The target is a halobacterial output domain-containing protein from Halogeometricum.

Target sequence: MVTSANSSSVTADADEAISLAVVEAVSVAADTPVLELPPLYDAIDPDVLDELFAGRQAAERITFRYAGHLVTVHGDRTIEILDVDEAQTCRST

Starting nanobody, numbered sequentially along the chain: EVQLVESGGGLVKPGGSLRLSCAASGFTFRLYNMAWFRQAPGKEREFVSAIRSRGNTHYVDSVKGRFTISRDNAKNSLYLQMNSLRAEDTAVYYCAATVSRSFEPSEFEYWGQGTLVTVSS

In silico complex, binder last:
Amino acid sequence: MVTSANSSSVTADADEAISLAVVEAVSVAADTPVLELPPLYDAIDPDVLDELFAGRQAAERITFRYAGHLVTVHGDRTIEILDVDEAQTCRST
Amino acid sequence: EVQLVESGGGLVKPGGSLRLSCAASGFTFRLYNMAWFRQAPGKEREFVSAIRSRGNTHYVDSVKGRFTISRDNAKNSLYLQMNSLRAEDTAVYYCAATVSRSFEPSEFEYWGQGTLVTVSS
Repeated sequence: MVTSANSSSVTADADEAISLAVVEAVSVAADTPVLELPPLYDAIDPDVLDELFAGRQAAERITFRYAGHLVTVHGDRTIEILDVDEAQTCRST
Repeated sequence: EVQLVESGGGLVKPGGSLRLSCAASGFTFRLYNMAWFRQAPGKEREFVSAIRSRGNTHYVDSVKGRFTISRDNAKNSLYLQMNSLRAEDTAVYYCAATVSRSFEPSEFEYWGQGTLVTVSS
């Protein structure tokens, strides 16, 4: 049982728009209500994202930054969420 | 398999022109933002120009008015028309693709191998 992980993974239902699934997954990962998240459009065009994954199944993999997280969407509709502040930050000392 | 293949580089005198092409395959070209980057010997790769999937263009200040980016979604091709070339434009030019709205190099998923442009007297 892990209560505090740097990443999470969820697979979107076949009938669910990937853009909605991304926002919901980030809402859970950030412990932040969907309405308080920044607009997805600032990071990626949701219509582009939805069209890329609207039943096209390939090795295609999309990675982008959104709401302080690194989001990866796989061709099988699996969405991986990584906290960018912890995963992308390499602090030189 | 994703491929981005640049062509059109070569040797040209200052004030001359070149047209670069990038042939894309293996991904849905029309949905991607496309960009040109360049890398001079001993320097870091730098942004030159981008064109969004919906057609909006952006240029680094040093090339504005001289370079024109364009795309042809029917041919899965990206172009860079380079006019009024200067010695400081000498570099390897790279084609790159991303779905991100950011143009930081780290946000680009796909890169070509590059085409050399040499501007010399």

All structures here are predicted, and each substitution's effect is inferred from those models rather than measured.

What happens with S106Y and Y110I in the binder's CDR3, where Ser106 grazes target Arg65 and Tyr110 brushes target Glu60 and Arg61? The pair is predicted to be neutral, so the starting design stays. Tyr106 rests against target Arg65, but Ile110 has no stable contact and binder Leu31 loses its packing with target Val48. Small gains and losses may cancel.

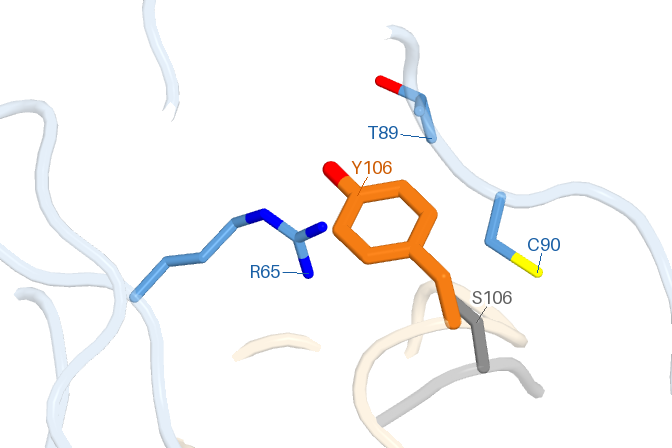
S106Y near target Arg65, with the old side chain in gray, the new one in orange and target residues in blue. These views use one predicted model apiece and draw its polar contacts as dashes; a bond that most other predictions lack is treated as absent in the text.

How does the binder respond to T28V and V99Y, given that its Thr28 lightly touches target Leu52 and Glu60 and its Val99 sits against target Ile44 and Ile62? It ranks far worse than the starting design and cannot be placed confidently on the target. Tyrosine may be too bulky for the hydrophobic patch that valine fits, although T28V could also contribute.

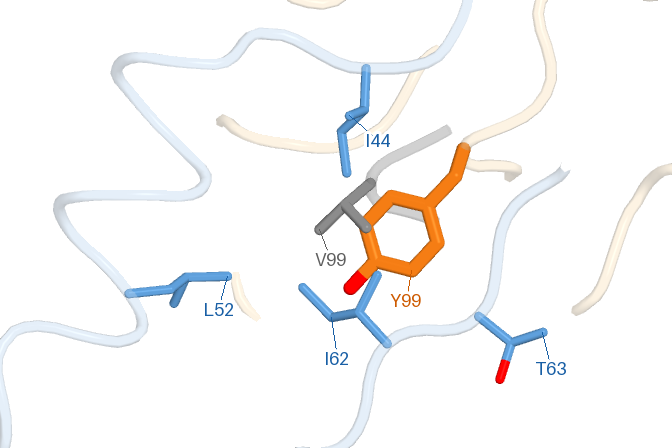
V99Y with target Ile44, Leu52 and Ile62.

What about T28R, R30K, S106Y and E107Q together? Binder Thr28 and Ser106 make only glancing contacts, while Arg30 and Glu107 form salt bridges with target Glu51 and Arg65, respectively. The variant underperforms the starting design in silico, and its position on the target is uncertain. Glutamine lacks glutamate's charge and lysine has less reach than arginine, so both bridges may suffer, but no single cause can be separated out.

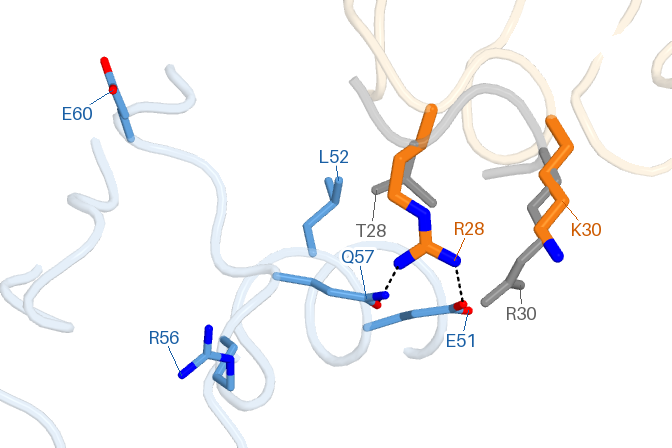
T28R and R30K near target Glu51, Leu52 and Glu60.

Does E109Q matter, when binder Glu109 only skims target Arg61, Ile62 and Thr63? The substitution is predicted to be beneficial and gives the best design so far. Gln109 packs against target Ile62, binder Tyr32 settles against target Glu60, and binder Arg54 adds a salt bridge to target Asp47. A neutral amide probably sits more easily than a carboxylate beside a hydrophobic residue on this acidic target, and it can also donate hydrogen bonds.

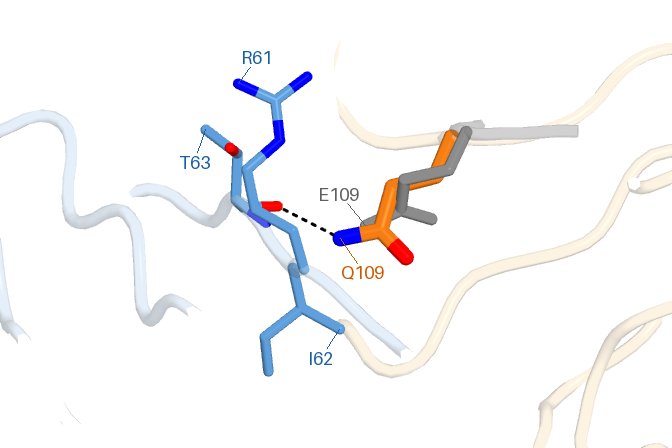
E109Q beside target Arg61, Ile62 and Thr63.

What does R54Y do in CDR2, where binder Arg54 pairs with target Asp45 and Asp47? It yields a far poorer predicted binder than the best design so far, with no reliable bound arrangement. The likely reason is charge, since tyrosine cannot form salt bridges with these aspartates.

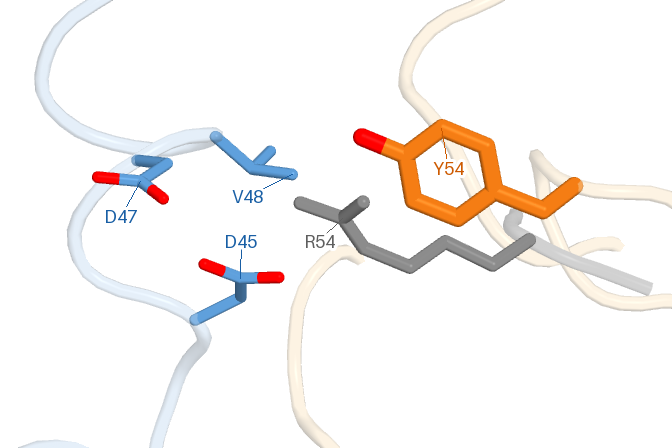
R54Y near target Asp45, Asp47 and Val48.

How do R54N and E107Q fare, putting amides in place of the binder's charged partners for target Asp45, Asp47 and Arg65? They rank worse than the best design so far. Asn54 makes no lasting contact, and binder Tyr32 stops packing against target Glu60. Gln107 still lies against target Arg65, trading the salt bridge for a hydrogen bond to its backbone. In light of R54Y, the missing arginine is the likelier cause.

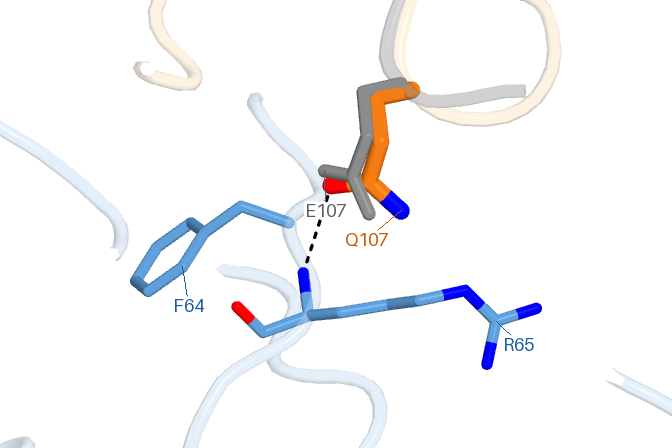
E107Q beside target Phe64 and Arg65.

What follows from Y32W in CDR1, where binder Tyr32 leans on target Glu60? This variant outperforms the best design so far in silico and is carried forward. Trp32 hydrogen-bonds to target Glu60 and packs against Ile62. Binder Gln109 gives up its own packing there, though it hydrogen-bonds to the backbone of target Arg61 and Thr63. The indole seems to suit this mixed surface, offering an NH to the glutamate and a broad nonpolar face to the isoleucine.

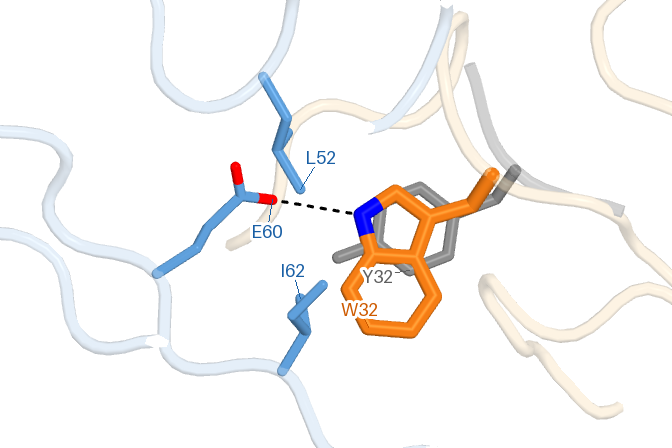
Y32W with target Leu52, Glu60 and Ile62.

What is the effect of V99W, at the binder valine that meets target Ile44 and Ile62? It is predicted to be strongly deleterious relative to the best design so far, and no convincing complex emerges. As a lone substitution, it supports the suspicion raised by V99Y: this hydrophobic spot probably has room for a compact side chain but not for a large ring.

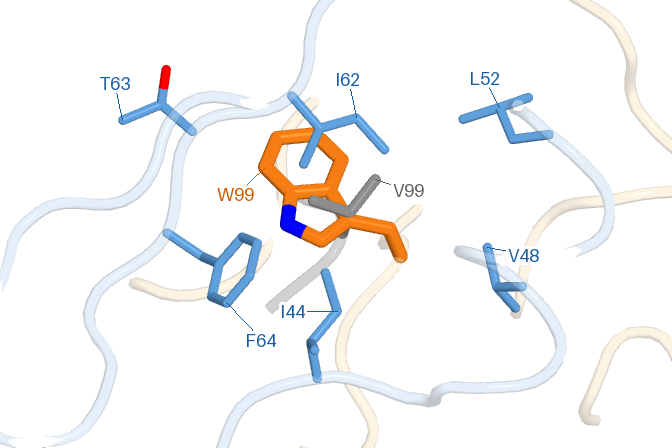
V99W among target Ile44, Val48, Leu52, Ile62 and Phe64.

Where do F27A, W32M, R54I and Q109N lead? In the binder, Phe27 grazes target Glu60, Trp32 contacts target Glu60 and Ile62, Arg54 bridges to the target aspartates, and Gln109 bonds to the backbone of target Arg61 and Thr63. The combination ranks far below the best design so far, and its contacts cannot be modelled with confidence. Losing Arg54 may be enough to explain this, but methionine also lacks the indole NH, and asparagine may be too short to reach the backbone.

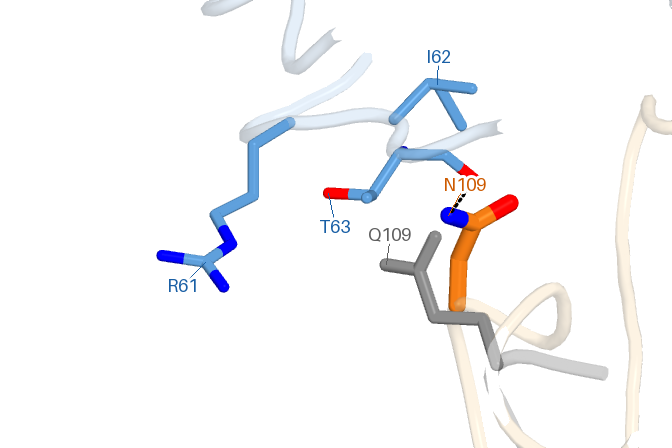
Q109N beside target Arg61, Ile62 and Thr63.

What comes of W32Y, R52S, R101N and Q109D? Binder Trp32 and Gln109 engage the target from Glu60 to Thr63, while binder Arg52 has no regular partner. Binder Arg101 lies along target Tyr41 to Ile44, hydrogen-bonding to Tyr41 and Ala43. The result is a much poorer predicted binder than the best design so far. Asn101 keeps the hydrogen bonds to the target backbone but packs only against Ala43. Tyr32 and Asp109 hardly reach the target, and binder Ser100 loses its bond to the Ala43 backbone. The cost is plausibly shared among these thinned contacts.

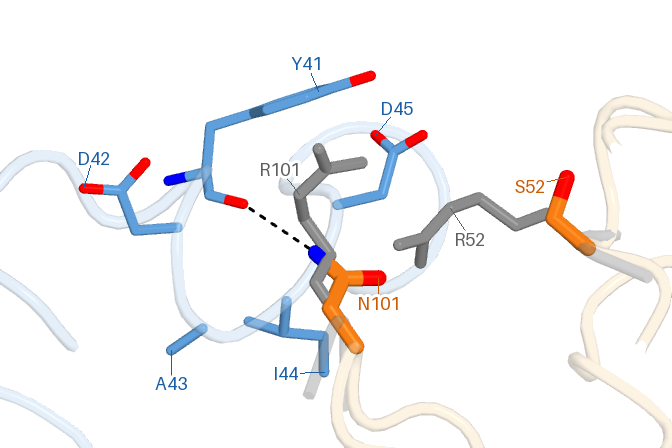
R101N and R52S with target Tyr41 through Asp45.

How does the design fare with T28R, L31K, S102L and Q109T? Binder Thr28 now hydrogen-bonds to target Glu60, Leu31 rests on target Glu51 and Leu52, Ser102 has no consistent contact, and Gln109 bonds to the target backbone. The variant heavily underperforms the best design so far in silico, with no trustworthy placement. A charged lysine against target Leu52 is one possible cause, and threonine's short reach at binder position 109 is another.

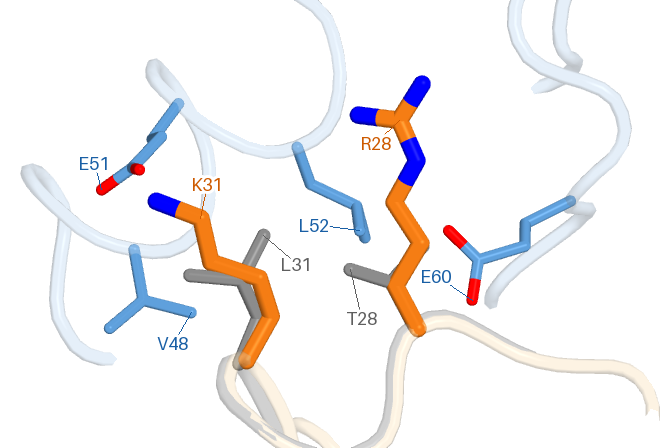
L31K and T28R, with the variant laid onto the earlier design's pose, near target Val48, Glu51, Leu52 and Glu60.

What do P105E and S106Y do, at two CDR3 positions that currently have no steady hold on the target? They rank better than the best design so far, and both are kept. Tyr106 packs against target Arg65, Glu105 finds no partner, and binder Arg54 loses its bridge to target Asp47. Aromatic rings pair well with arginine, which may explain the gain. However, the same contact brings no net benefit alongside Y110I in the first trial, so P105E or the surrounding sequence may matter too.

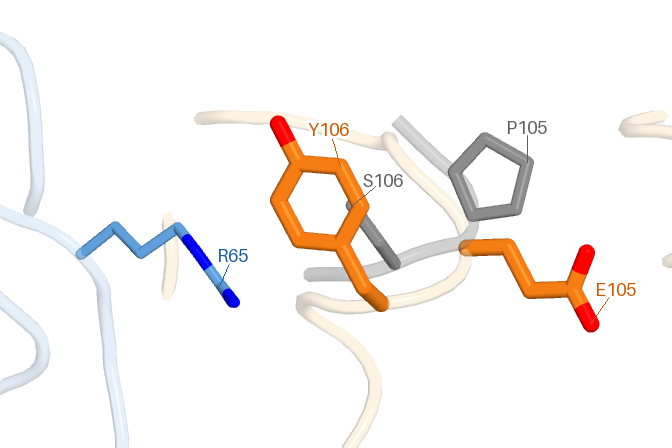
S106Y and P105E with target Arg65.

What if R30H and V99Y are combined, altering the binder's salt bridge to target Glu51 and its packing against target Ile44 and Ile62? Compared with the best design so far, the pair is predicted to be highly deleterious, leaving the binding mode unresolved. Crowding by a ring at position 99 again fits, and a short, mostly neutral histidine is unlikely to preserve the bridge.

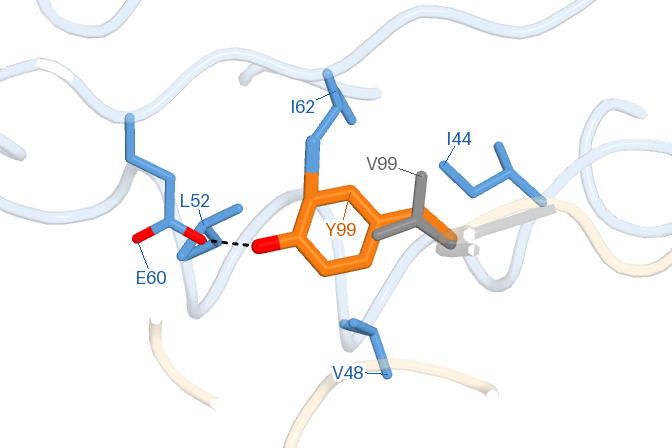
V99Y among target Ile44, Val48, Leu52 and Ile62.

How do R54G, R101I, Y106S and Q109D play out? Binder Arg54 pairs with target Asp45, Arg101 covers target Tyr41 to Ile44, Tyr106 meets target Arg65, and Gln109 runs along target Arg61 to Thr63. The variant ranks far worse than the best design so far. Gly54 and Ser106 fall out of contact, Ile101 keeps much of the packing but loses target Tyr41, and binder Ser100 no longer bonds to target Ala43. Asp109 gains a salt bridge to target Arg61 and further contact with Thr63, apparently too little to offset the losses.

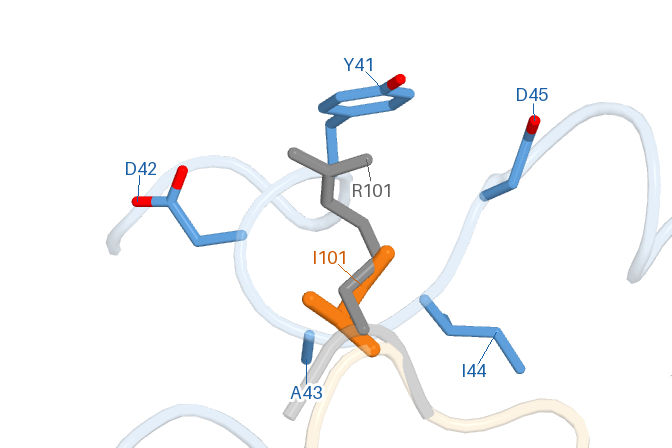
R101I with target Tyr41 through Asp45.

What does E107N change, now that binder Glu107 packs against target Arg65 and hydrogen-bonds to its backbone? It ranks about level with the best design so far, and Glu107 is retained. Asn107 only brushes target Arg65, which suggests that neither the charge nor the close contact is essential here, perhaps because binder Tyr106 also engages that arginine.

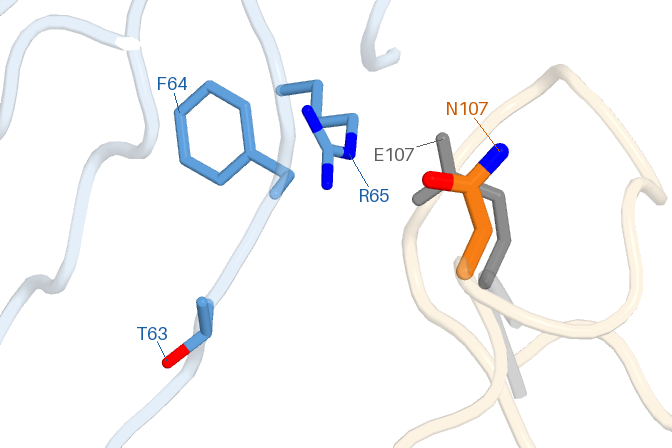
E107N beside target Thr63, Phe64 and Arg65.

What is the result of R30S, L31F, R101G and Y110F? Binder Arg30 and Leu31 contact the target helix at Glu51 and Leu52, Arg101 spans target Tyr41 to Ile44, and Tyr110 grazes target Arg61. This is a far poorer predicted binder than the best design so far, without a dependable model of the complex. Removing both arginines probably costs a salt bridge and a broad packing surface, though the individual effects cannot be untangled.

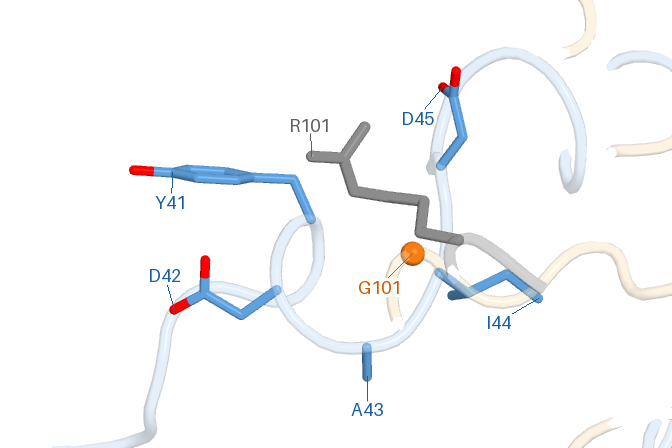
R101G with target Tyr41 through Asp45.

What happens with T28H, S53Y, F103L and Y110N? Binder Thr28 makes a backbone hydrogen bond to target Glu60, Ser53 skims target Val48, Phe103 has no stable contact, and Tyr110 brushes target Arg61. The set outperforms the best design so far in silico and is adopted. His28 keeps the backbone bond, adds further hydrogen bonding to target Glu60, and packs against it and Leu52. Tyr53 bonds to target Asp45 and rests on Val48, while Leu103 and Asn110 have no lasting contacts. Elsewhere, binder Trp32 gains packing with target Glu60, Tyr106 gains a backbone hydrogen bond to target Arg65, and Arg101 loses its packing with target Asp42. The polar rings at positions 28 and 53 are the likeliest contributors, but neither is tested alone.

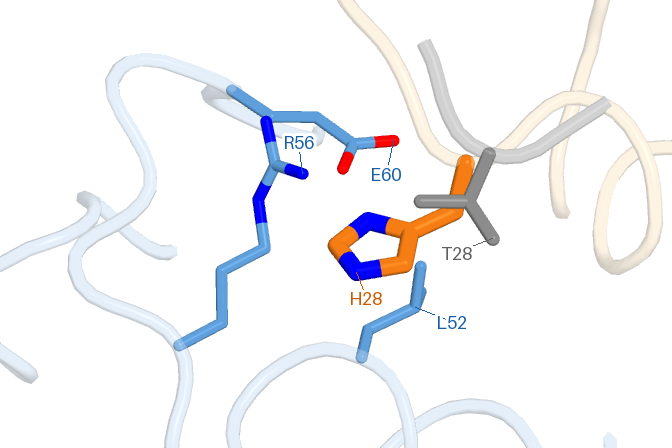
T28H near target Leu52, Arg56 and Glu60.

This variant is the best overall. It carries T28H, Y32W, S53Y, F103L, P105E, S106Y, E109Q and Y110N, ranks far better than the start, and has a confidently predicted interface.

Final sequence: EVQLVESGGGLVKPGGSLRLSCAASGFHFRLWNMAWFRQAPGKEREFVSAIRYRGNTHYVDSVKGRFTISRDNAKNSLYLQMNSLRAEDTAVYYCAATVSRSLEEYEFQNWGQGTLVTVSS

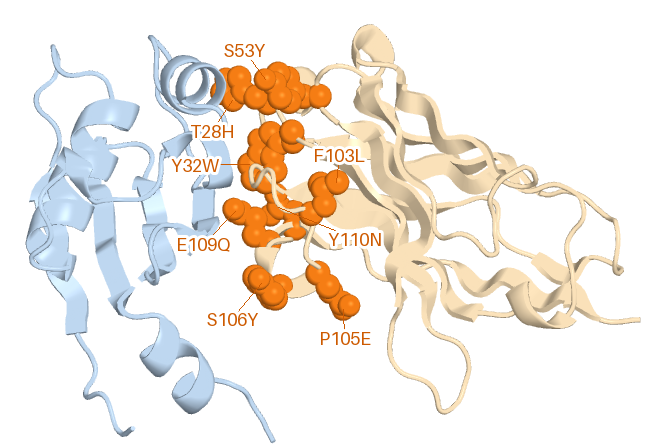
The whole final complex, with the target in pale blue, the binder in pale orange and side chains that differ from the start as orange spheres.

The predictions favor a binder with a compact hydrophobic residue, Val99, against target Ile44, Ile62 and Phe64. Around it they favor keeping long, positive side chains: Arg54 for target Asp45, Arg30 for target Glu51, and Arg101 along target Tyr41 to Ile44, with Leu31 covering target Leu52. Of these surrounding positions, only 54 is tested alone.

Along the target stretch from Glu60 to Arg65, the models prefer residues that both pack and hydrogen-bond. Binder Trp32 and the neutral Gln109 have support from single substitutions. His28 and Tyr106, like Tyr53 over at target Asp45 and Val48, have support only in combinations. Binder positions 103, 105, 107 and 110 appear more tolerant. The predictions argue most clearly against a large aromatic at 99 and the loss of arginine at 54, and more tentatively against replacing Arg30 or Arg101, placing a charge at 31, or using an acidic or shorter side chain at 109.